Designing a minibinder against CheW

The target is CheW from Gallaecimonas, an adaptor protein that couples receptors to their kinase in bacterial chemotaxis. The binding site spans exposed strands and a short helix, where nonpolar side chains lie among charged ones.

Target sequence: MECLTFLLGKERFAVDILRVREIRVWSPPTRLPAVPAYVSGVINLRGMIVPILDLRQRFGLGERQYDANTVTLILGNGEERLMGLVVDAVADVLALADQDRVATRLGHSAVLPFLQYLVRHQKQVVAVLDVDALMDLDKVPNLEDGHAA

Starting binder, 94 residues: DFFFFKNFDFKDFFEYFKKEQNLDPEIRKALRRIFRAFEKVRKKGRKAKSKKEKQEVKREFLDLIRSAFKSKIPKKIQAVFLSIVFSELIKLLQ

The two are predicted to dock like this:
Amino acid sequence: MECLTFLLGKERFAVDILRVREIRVWSPPTRLPAVPAYVSGVINLRGMIVPILDLRQRFGLGERQYDANTVTLILGNGEERLMGLVVDAVADVLALADQDRVATRLGHSAVLPFLQYLVRHQKQVVAVLDVDALMDLDKVPNLEDGHAA
Amino acid sequence: DFFFFKNFDFKDFFEYFKKEQNLDPEIRKALRRIFRAFEKVRKKGRKAKSKKEKQEVKREFLDLIRSAFKSKIPKKIQAVFLSIVFSELIKLLQ
């Protein structure tokens, strides 16, 4: 499986590259009222209202200043639903094999609901995320399709 | 911002960033090279019919993505290029 890797702090994560629709240099989204802090807001992407989530905040990995490396990954689940994830930097494209999987305990319990599996690559542990779990808006309080600003 | 719903060719893409970024000649050269390689792979992908042909084109798109990451091309320009590649990759595999 080919994955796009990205950083949140010093931690490495990956998503199936076929779920990535677009990469954008970060710009502040339109804020929404009464949503969890990790919901940064929404953007208008070619007429579609796309919710933007800050993965550092969602995973409890601290805060950082936004800079020139900060990007928004636009993910899709089929044809109609998009979601943006703010990450610290995009890093690489990897081909991951089953023999690379490890059973190492992940230290950040907030990641576990979204974890597909862990792999070792070049002496680093990479957390492969379940994109469908990440995009499940039923798990995000007060955020539904069409809840646009 | 860059509009992805229009068919940008290399000339439009290059001229847009030339005006906006005042690009160093080395970066312009790298951008021209990678975009020419992209155009060849895109044409090949549009003609690919068999699973084997599509897998070969997929591998070539992934190599372009890796080349962009290793290049001296600025991150903003890389992001636009990668988004164009992702769009083509999705079309190939549908």
């Amino acid at each position: 499986m080919e994955c796009l890797t990205f950083l949140l702090g010093k931690e490495r994560f990956a998503v199936d590259i076929l779920r990535v629709r677009e990469i954008r240099v970060w710009s502040p989204p339109t804020r929404l009222p009464a949503v969890p802090a990790y919901v940064s807001g929404v953007i208008n992407l070619r007429g579609m209202i796309v919710p933007i989530l800050d993965l550092r905040q969602r995973f409890g990995l601290g805060e950082r200043q936004y800079d020139a490396n900060t990007v928004t990954l636009i993910l899709g689940n089929g044809e109609e639903r998009l979601m943006g994830l703010v990450v610290d930097a995009v890093a690489d494209v990897l081909a991951l094999a089953d023999q690379d999987r490890v059973a190492t305990r992940l230290g950040h319990s907030a990641v576990l609901p979204f974890l597909q599996y862990l792999v070792r690559h070049q002496k680093q542990v990479v957390a492969v995320l379940d994109v469908d779990a990440l995009m499940d808006l039923d798990k995000v309080p007060n955020l539904e399709d069409g809840h646009a600003a | 911002d860059f509009f992805f719903f229009k068919n940008f060719d290399f000339k439009d893409f290059f001229e847009y960033f030339k005006k906006e970024q005042n690009l160093d000649p080395e970066i312009r050269k790298a951008l021209r090279r990678i975009f020419r390689a992209f155009e060849k792979v895109r044409k090949k992908g549009r003609k690919a019919k068999s699973k084997k042909e599509k897998q070969e084109v997929k591998r070539e798109f992934l190599d372009l993505i890796r080349s962009a990451f290793k290049s001296k091309i600025p991150k903003k320009i890389q992001a636009v290029f990668l988004s164009i590649v992702f769009s083509e990759l999705i079309k190939l595999l549908q």

At the start, binder helix 4 lies against target Glu2, Leu4, Ile17, Val90, Asp92 and Val93, while helix 5 covers much of the target's stretch from Ile17 to Val25. All structures and effects here come from comparing computed predictions, not from measurement. Each design is made from the best one so far, called the template.

1. Would R59K help or hurt the predicted interaction? Result: Neither, really. Binder position 59, in helix 4, makes no steady contact with CheW as arginine or lysine, and the change preserves its positive charge. The starting binder remains the template.

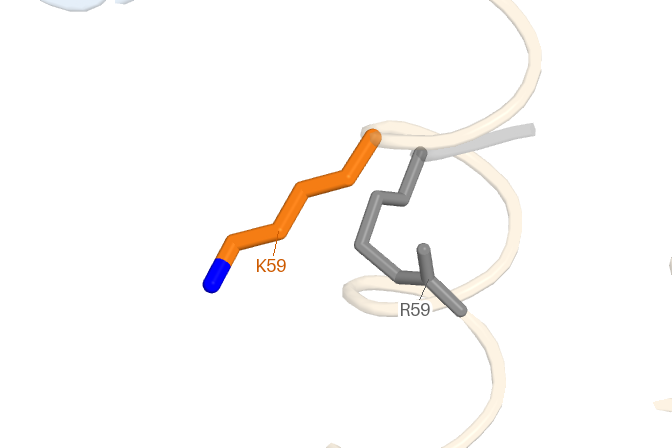
R59K, with no target residue near enough to draw; close-ups show the old side chain in gray, the new in orange and any target residues in blue. In every panel, a dashed line is a polar contact in that particular model; the text goes by what most predictions agree on, which may be fewer bonds.

2. Is G45A+F86L+I90F a gain, a loss or neutral for predicted binding? Result: A gain. In binder helix 5, Leu86 touches target Ile17, Val20, Arg21 and Ile23, as phenylalanine did, and Phe90 takes over from isoleucine against target Arg21. Binder position 45, in helix 3, has no lasting contact either way. Leucine may fit the largely nonpolar patch more easily, and an aromatic ring offers arginine a broad face, but no single change can be credited. All three enter the template.

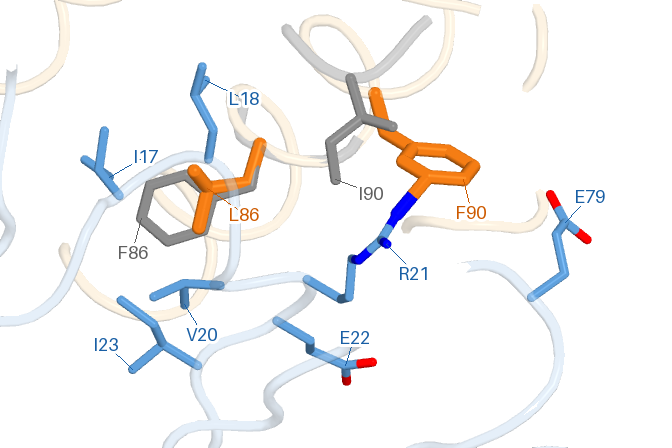
F86L and I90F, with target residues including Ile17, Val20, Arg21 and Ile23.

3. Up, down or flat: predicted binding after F69L? Result: Up. In binder helix 4, Phe69 touches target Leu4, Val90, Ala91, Asp92 and Val93, whereas Leu69 keeps only Val90 and Asp92. Binder Lys58 also picks up a salt bridge to target Glu2. The smaller side chain may let the helix settle better, even though it touches less. F69L is carried forward.

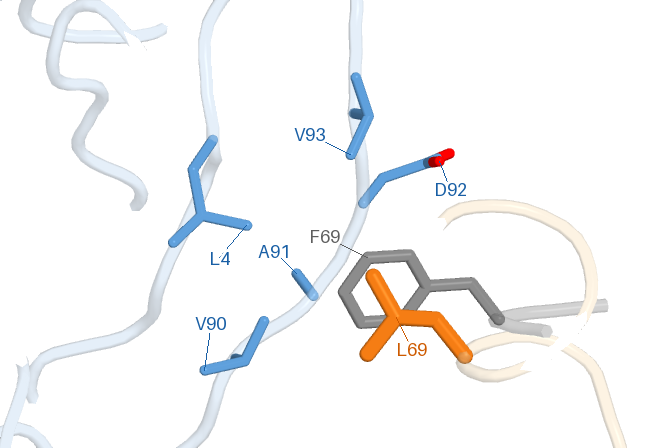
F69L beside target Leu4, Val90, Ala91, Asp92 and Val93.

4. Is any binding benefit expected from F2Y+R66E+K76W? Result: None; it is a large predicted liability. Binder Arg66 in helix 4 donates a hydrogen bond to the backbone of target Val93. Glu66 loses that bond and brings a negative charge near target Asp92. In binder helix 1, Tyr2 gives up a glancing contact with target Glu22 and Arg46, while Trp76 in helix 5 still rests on target Val25. Charge repulsion is a plausible cause, though it is not tested alone. The changes are dropped.

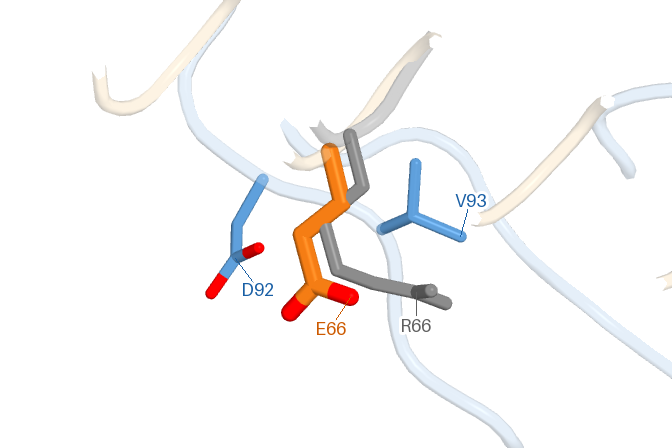
R66E beside target Asp92 and Val93.

5. True or false: with D1E, the binder is predicted to bind less well than the template? Result: False; it is predicted to bind about as well. Asp1, at the binder's tip, has no steady partner in this template. Glu1 comes near the like charge of target Glu22 without evident cost, perhaps because a chain end can move aside. The template stands.

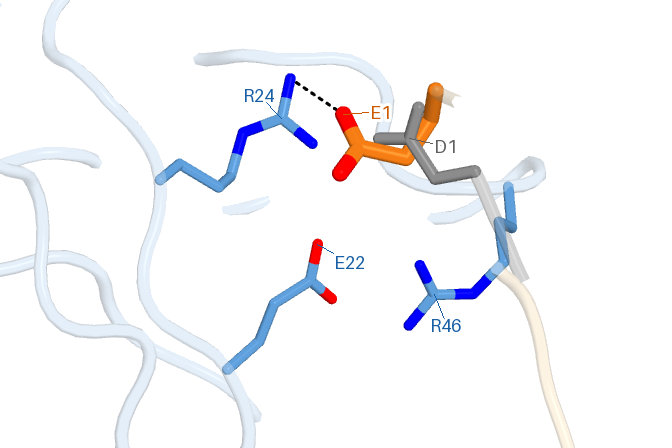
D1E with target Glu22, Arg24 and Arg46.

6. Would F5Y help or hurt modelled binding? Result: Neither. The change adds a hydroxyl in binder helix 1, where neither ring holds a contact with CheW. Binder Ala79 loses touch with target Ile23, to little apparent effect. Phe5 stays.

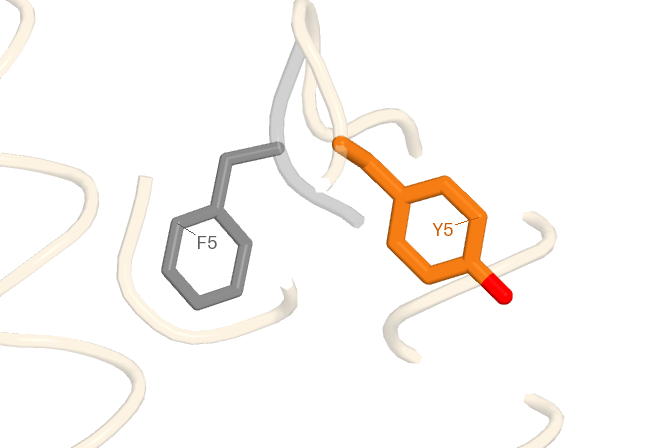
F5Y, with the old binder laid onto the new pose and no target residue close enough to draw.

7. Does S83K count as a gain, a loss or neutral for predicted binding? Result: A large loss. Binder Ser83, in helix 5, sits against target Glu22 and hydrogen-bonds to the backbone of target Ile23. Lys83 still touches Glu22, but loses the bond and puts a positive charge near target Arg46. Binder Ala79 and Leu86 also lose contact with target Ile23 and Val20, respectively. This close approach to the strand seems to suit a short hydroxyl side chain far better than a long, charged one. Ser83 stays.

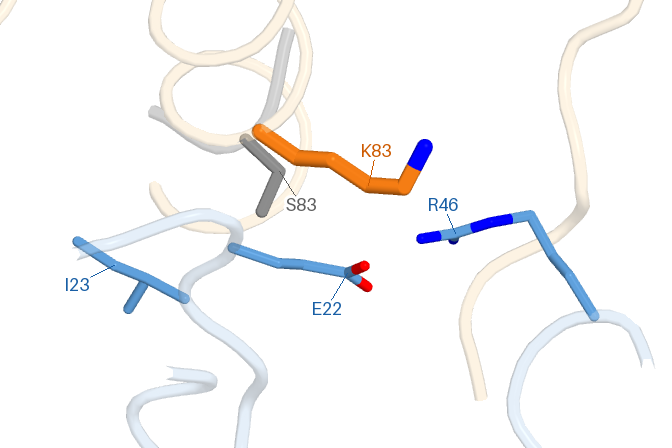
S83K with target Glu22, Ile23 and Arg46.

8. Is computed binding up, down or flat after V85M? Result: Flat. Although binder position 85 belongs to helix 5, neither valine nor methionine engages the target. A new contact between binder Ile65 and target Ile17 brings no clear advantage, and the template is unchanged.

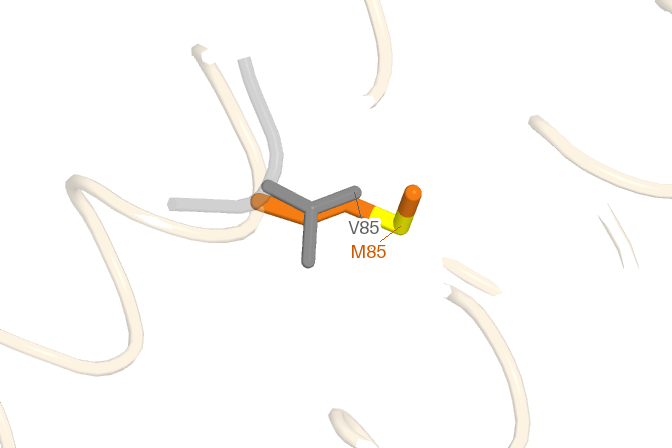
V85M, with no target residue within drawing range.

9. Any predicted binding benefit from L93I? Result: No benefit, no harm. At the end of binder helix 5, leucine and isoleucine both lean on target Leu18, as suits nonpolar side chains of equal size. Binder Phe90 additionally reaches target Glu79, but the change is not kept.

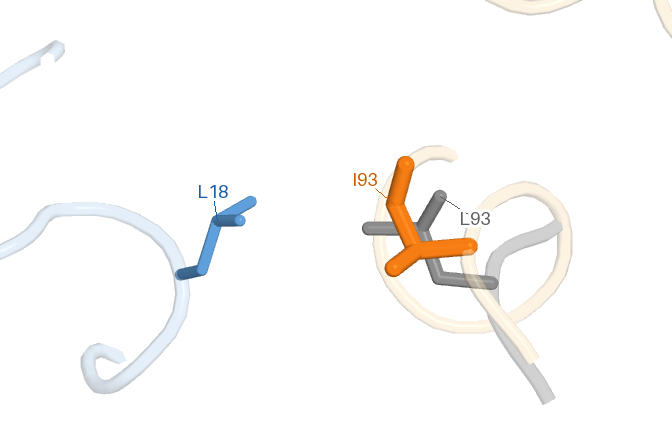
L93I beside target Leu18.

10. True or false: R66N leaves predicted binding weaker than the template's? Result: False; it is about the same. Binder Asn66 preserves the hydrogen bond to the backbone of target Val93 and also nestles against that residue, as does binder Leu62. This suggests that position 66 needs no positive charge, since a neutral donor serves too. The template keeps Arg66.

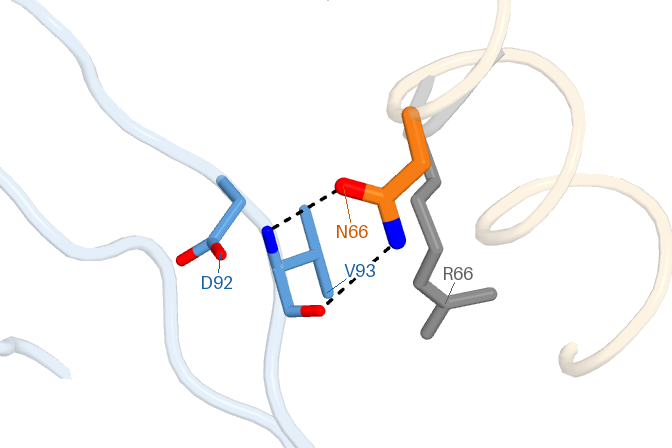
R66N beside target Asp92 and Val93.

11. Would K75V help or hurt the modelled interaction? Result: Help. Binder Lys75, in helix 5, only grazes target Val25, Ala68 and Asn69, whereas Val75 settles against Asn69 in a target loop. A compact side chain may seat there more readily than a flexible, charged one. K75V joins the template.

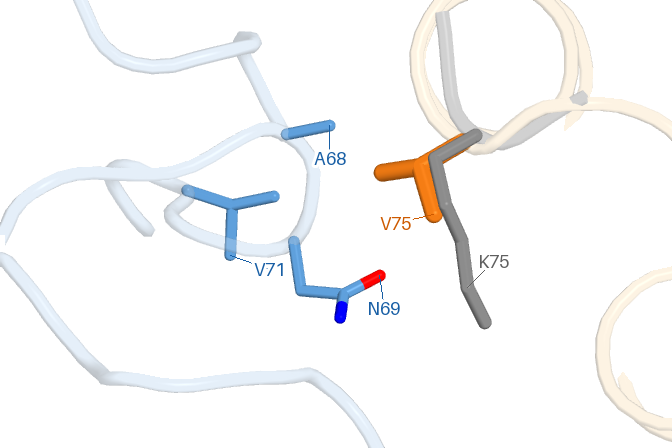
K75V with target Ala68, Asn69 and Val71.

12. Gain, loss or neutral: how does I27V+L62Y+V75A affect predicted binding? Result: A loss. In binder helix 4, Tyr62 retains leucine's contacts with target Glu2 and Ile17 and adds Val93. However, binder Lys58 loses its salt bridge to target Glu2, and binder Ser83 no longer presses on target Glu22. Binder Ala75 still meets target Asn69, and position 27 in helix 3 stays out of the interface. The bulky tyrosine may shift the binder, though trimming Val75 could also contribute. None is kept.

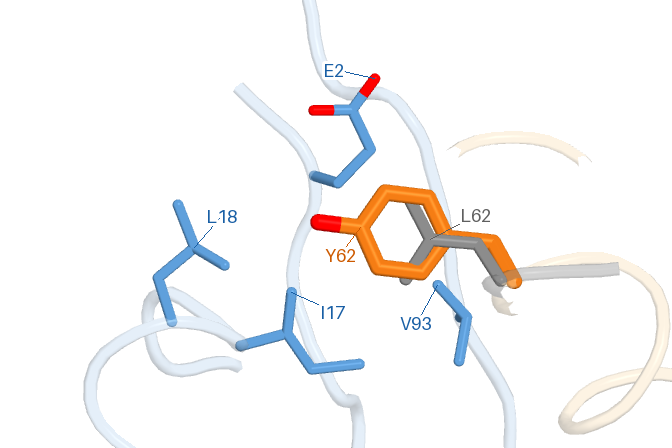
L62Y with target Glu2, Ile17, Leu18 and Val93.

13. Up, down or flat: expected binding after F10L+I27V+R33K? Result: Flat. These positions in binder helices 2 and 3 have no steady target contact before or after. That hints that I27V is not the main problem in design 12. The template remains as it is.

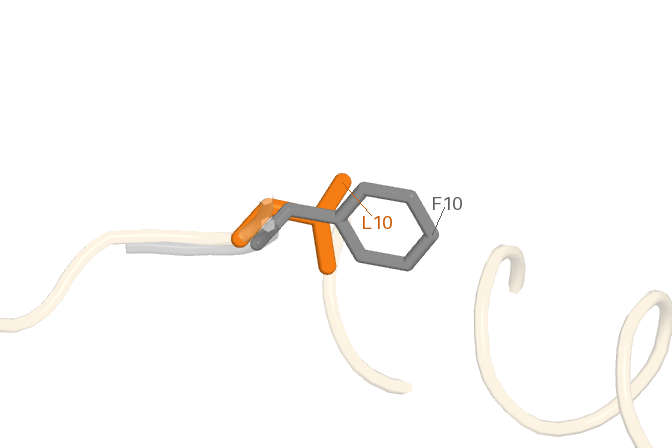
F10L, with no target residue near enough to show.

14. Does L62A bring any predicted binding benefit? Result: None; it is a liability. Binder Leu62 lies against target Glu2 and Ile17, while alanine reaches neither and merely brushes Val93. A new contact between binder Phe2 and target Glu22 does not compensate. Helix 4 probably needs enough side chain here to cover the nonpolar Ile17. Leu62 stays.

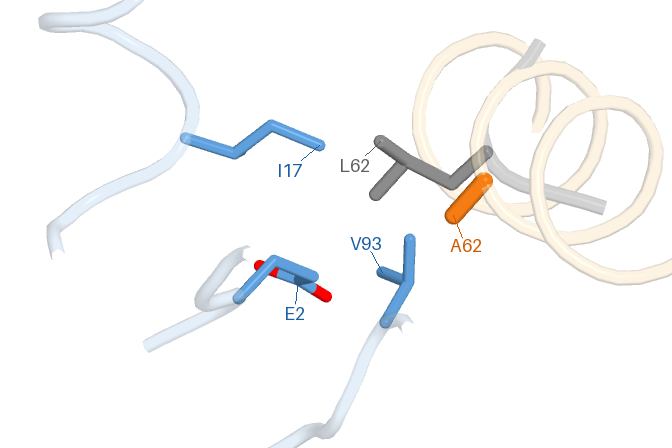
L62A with target Glu2, Ile17 and Val93.

15. True or false: with I65M, computed binding falls below the template's? Result: False; it holds about level. In binder helix 4, Met65 keeps isoleucine's contact with target Val93 and extends to target Ile17. Either nonpolar side chain appears adequate, and the extra reach adds little. Ile65 is retained.

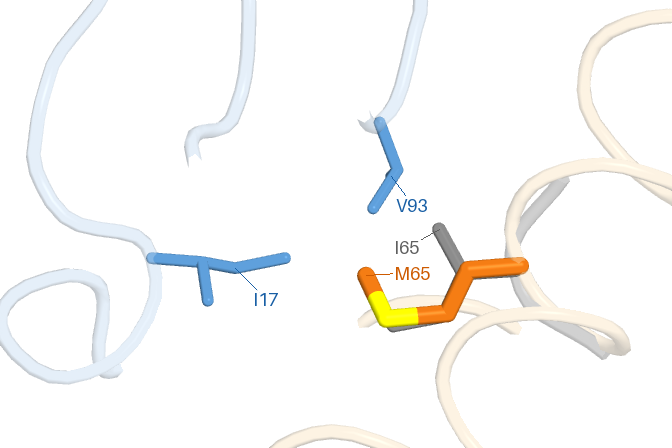
I65M with target Ile17 and Val93.

16. Is F4Y expected to help or hurt binding? Result: Neither, really. Binder position 4, in helix 1, forms no persistent target contact with either ring, so the added hydroxyl apparently finds no useful partner. The template keeps Phe4.

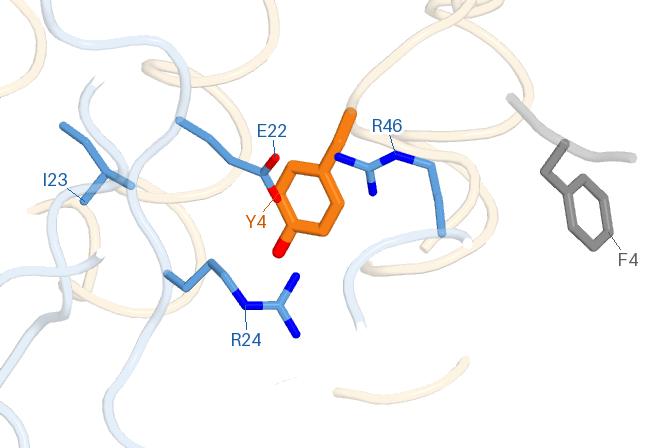
F4Y, with the old binder laid onto the new pose, near target Glu22, Ile23, Arg24 and Arg46.

17. On the current template, is F5Y a gain, a loss or neutral for predicted binding? Result: Neutral. As in design 6, neither side chain at this helix 1 position engages CheW, and the change is set aside.

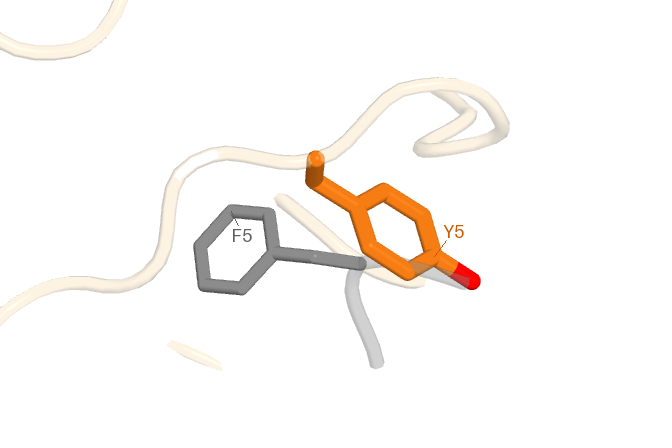
F5Y, with the old binder overlaid on the new pose and no target residue close enough to draw.

18. Does modelled binding go up, go down or stay flat after R66N+A79S+F90Y? Result: It stays flat. Binder Asn66 again keeps the backbone hydrogen bond to target Val93. In binder helix 5, Ser79 holds target Ile23 but loses Arg24, while Tyr90 holds target Arg21 and adds Glu79. The main contacts survive, although small opposing effects could be hidden. The changes are not adopted.

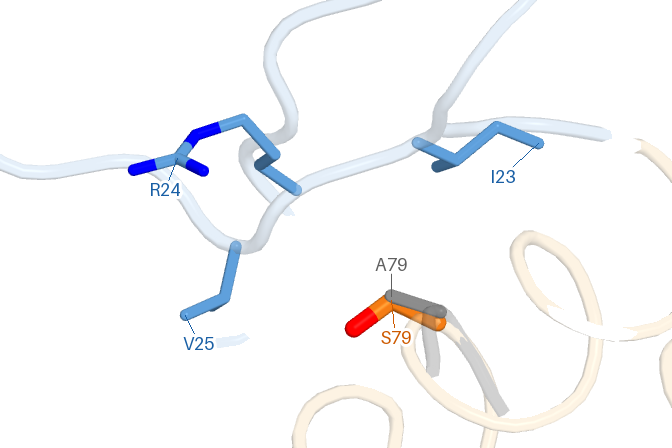
A79S with target Ile23, Arg24 and Val25.

The best overall is design 11, which carries G45A+F69L+K75V+F86L+I90F. It is predicted to bind far better than the start, and its interface is modelled with confidence.

Final sequence: DFFFFKNFDFKDFFEYFKKEQNLDPEIRKALRRIFRAFEKVRKKARKAKSKKEKQEVKREFLDLIRSALKSKIPVKIQAVFLSIVLSELFKLLQ

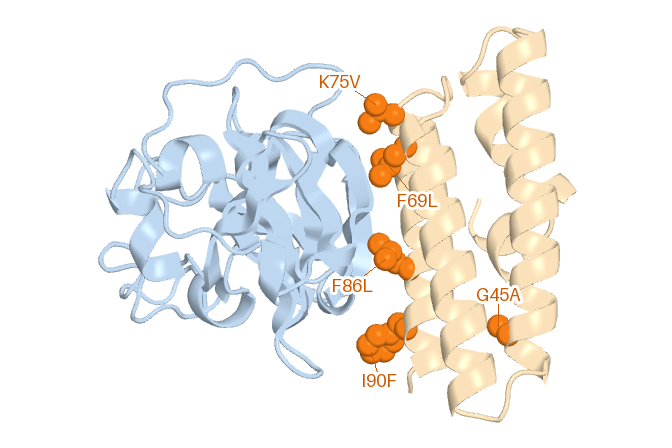
The final complex, with CheW in pale blue, the binder in pale orange and side chains that differ from the start as orange spheres.

The predictions favor a binder that meets CheW with two helices, largely through nonpolar side chains. On helix 4, they favor leucine at 62 against target Glu2 and Ile17, isoleucine or methionine at 65 against target Val93, and leucine over phenylalanine at 69 against target Val90 and Asp92. Binder Lys58 pairs with target Glu2, and either arginine or asparagine at 66 bonds to the target backbone at Val93.

On helix 5, they favor valine over lysine at 75 beside target Asn69, and serine at 83 for its bond to the backbone of target Ile23. Binder Lys76, Ala79 and Leu82 cover the target strand from Ile23 to Val25. Binder Leu86 and Phe90, favored as part of a combined change, cover the patch around target Ile17 and Arg21, while binder Leu89 and either leucine or isoleucine at 93 meet target Leu18.

The predictions argue against lysine at binder position 83 and alanine at 62. Glutamate at 66 and tyrosine at 62 are also suspect, though each appears only alongside other changes. Conservative changes away from the interface do little by themselves, and touching more target residues does not reliably improve predicted binding.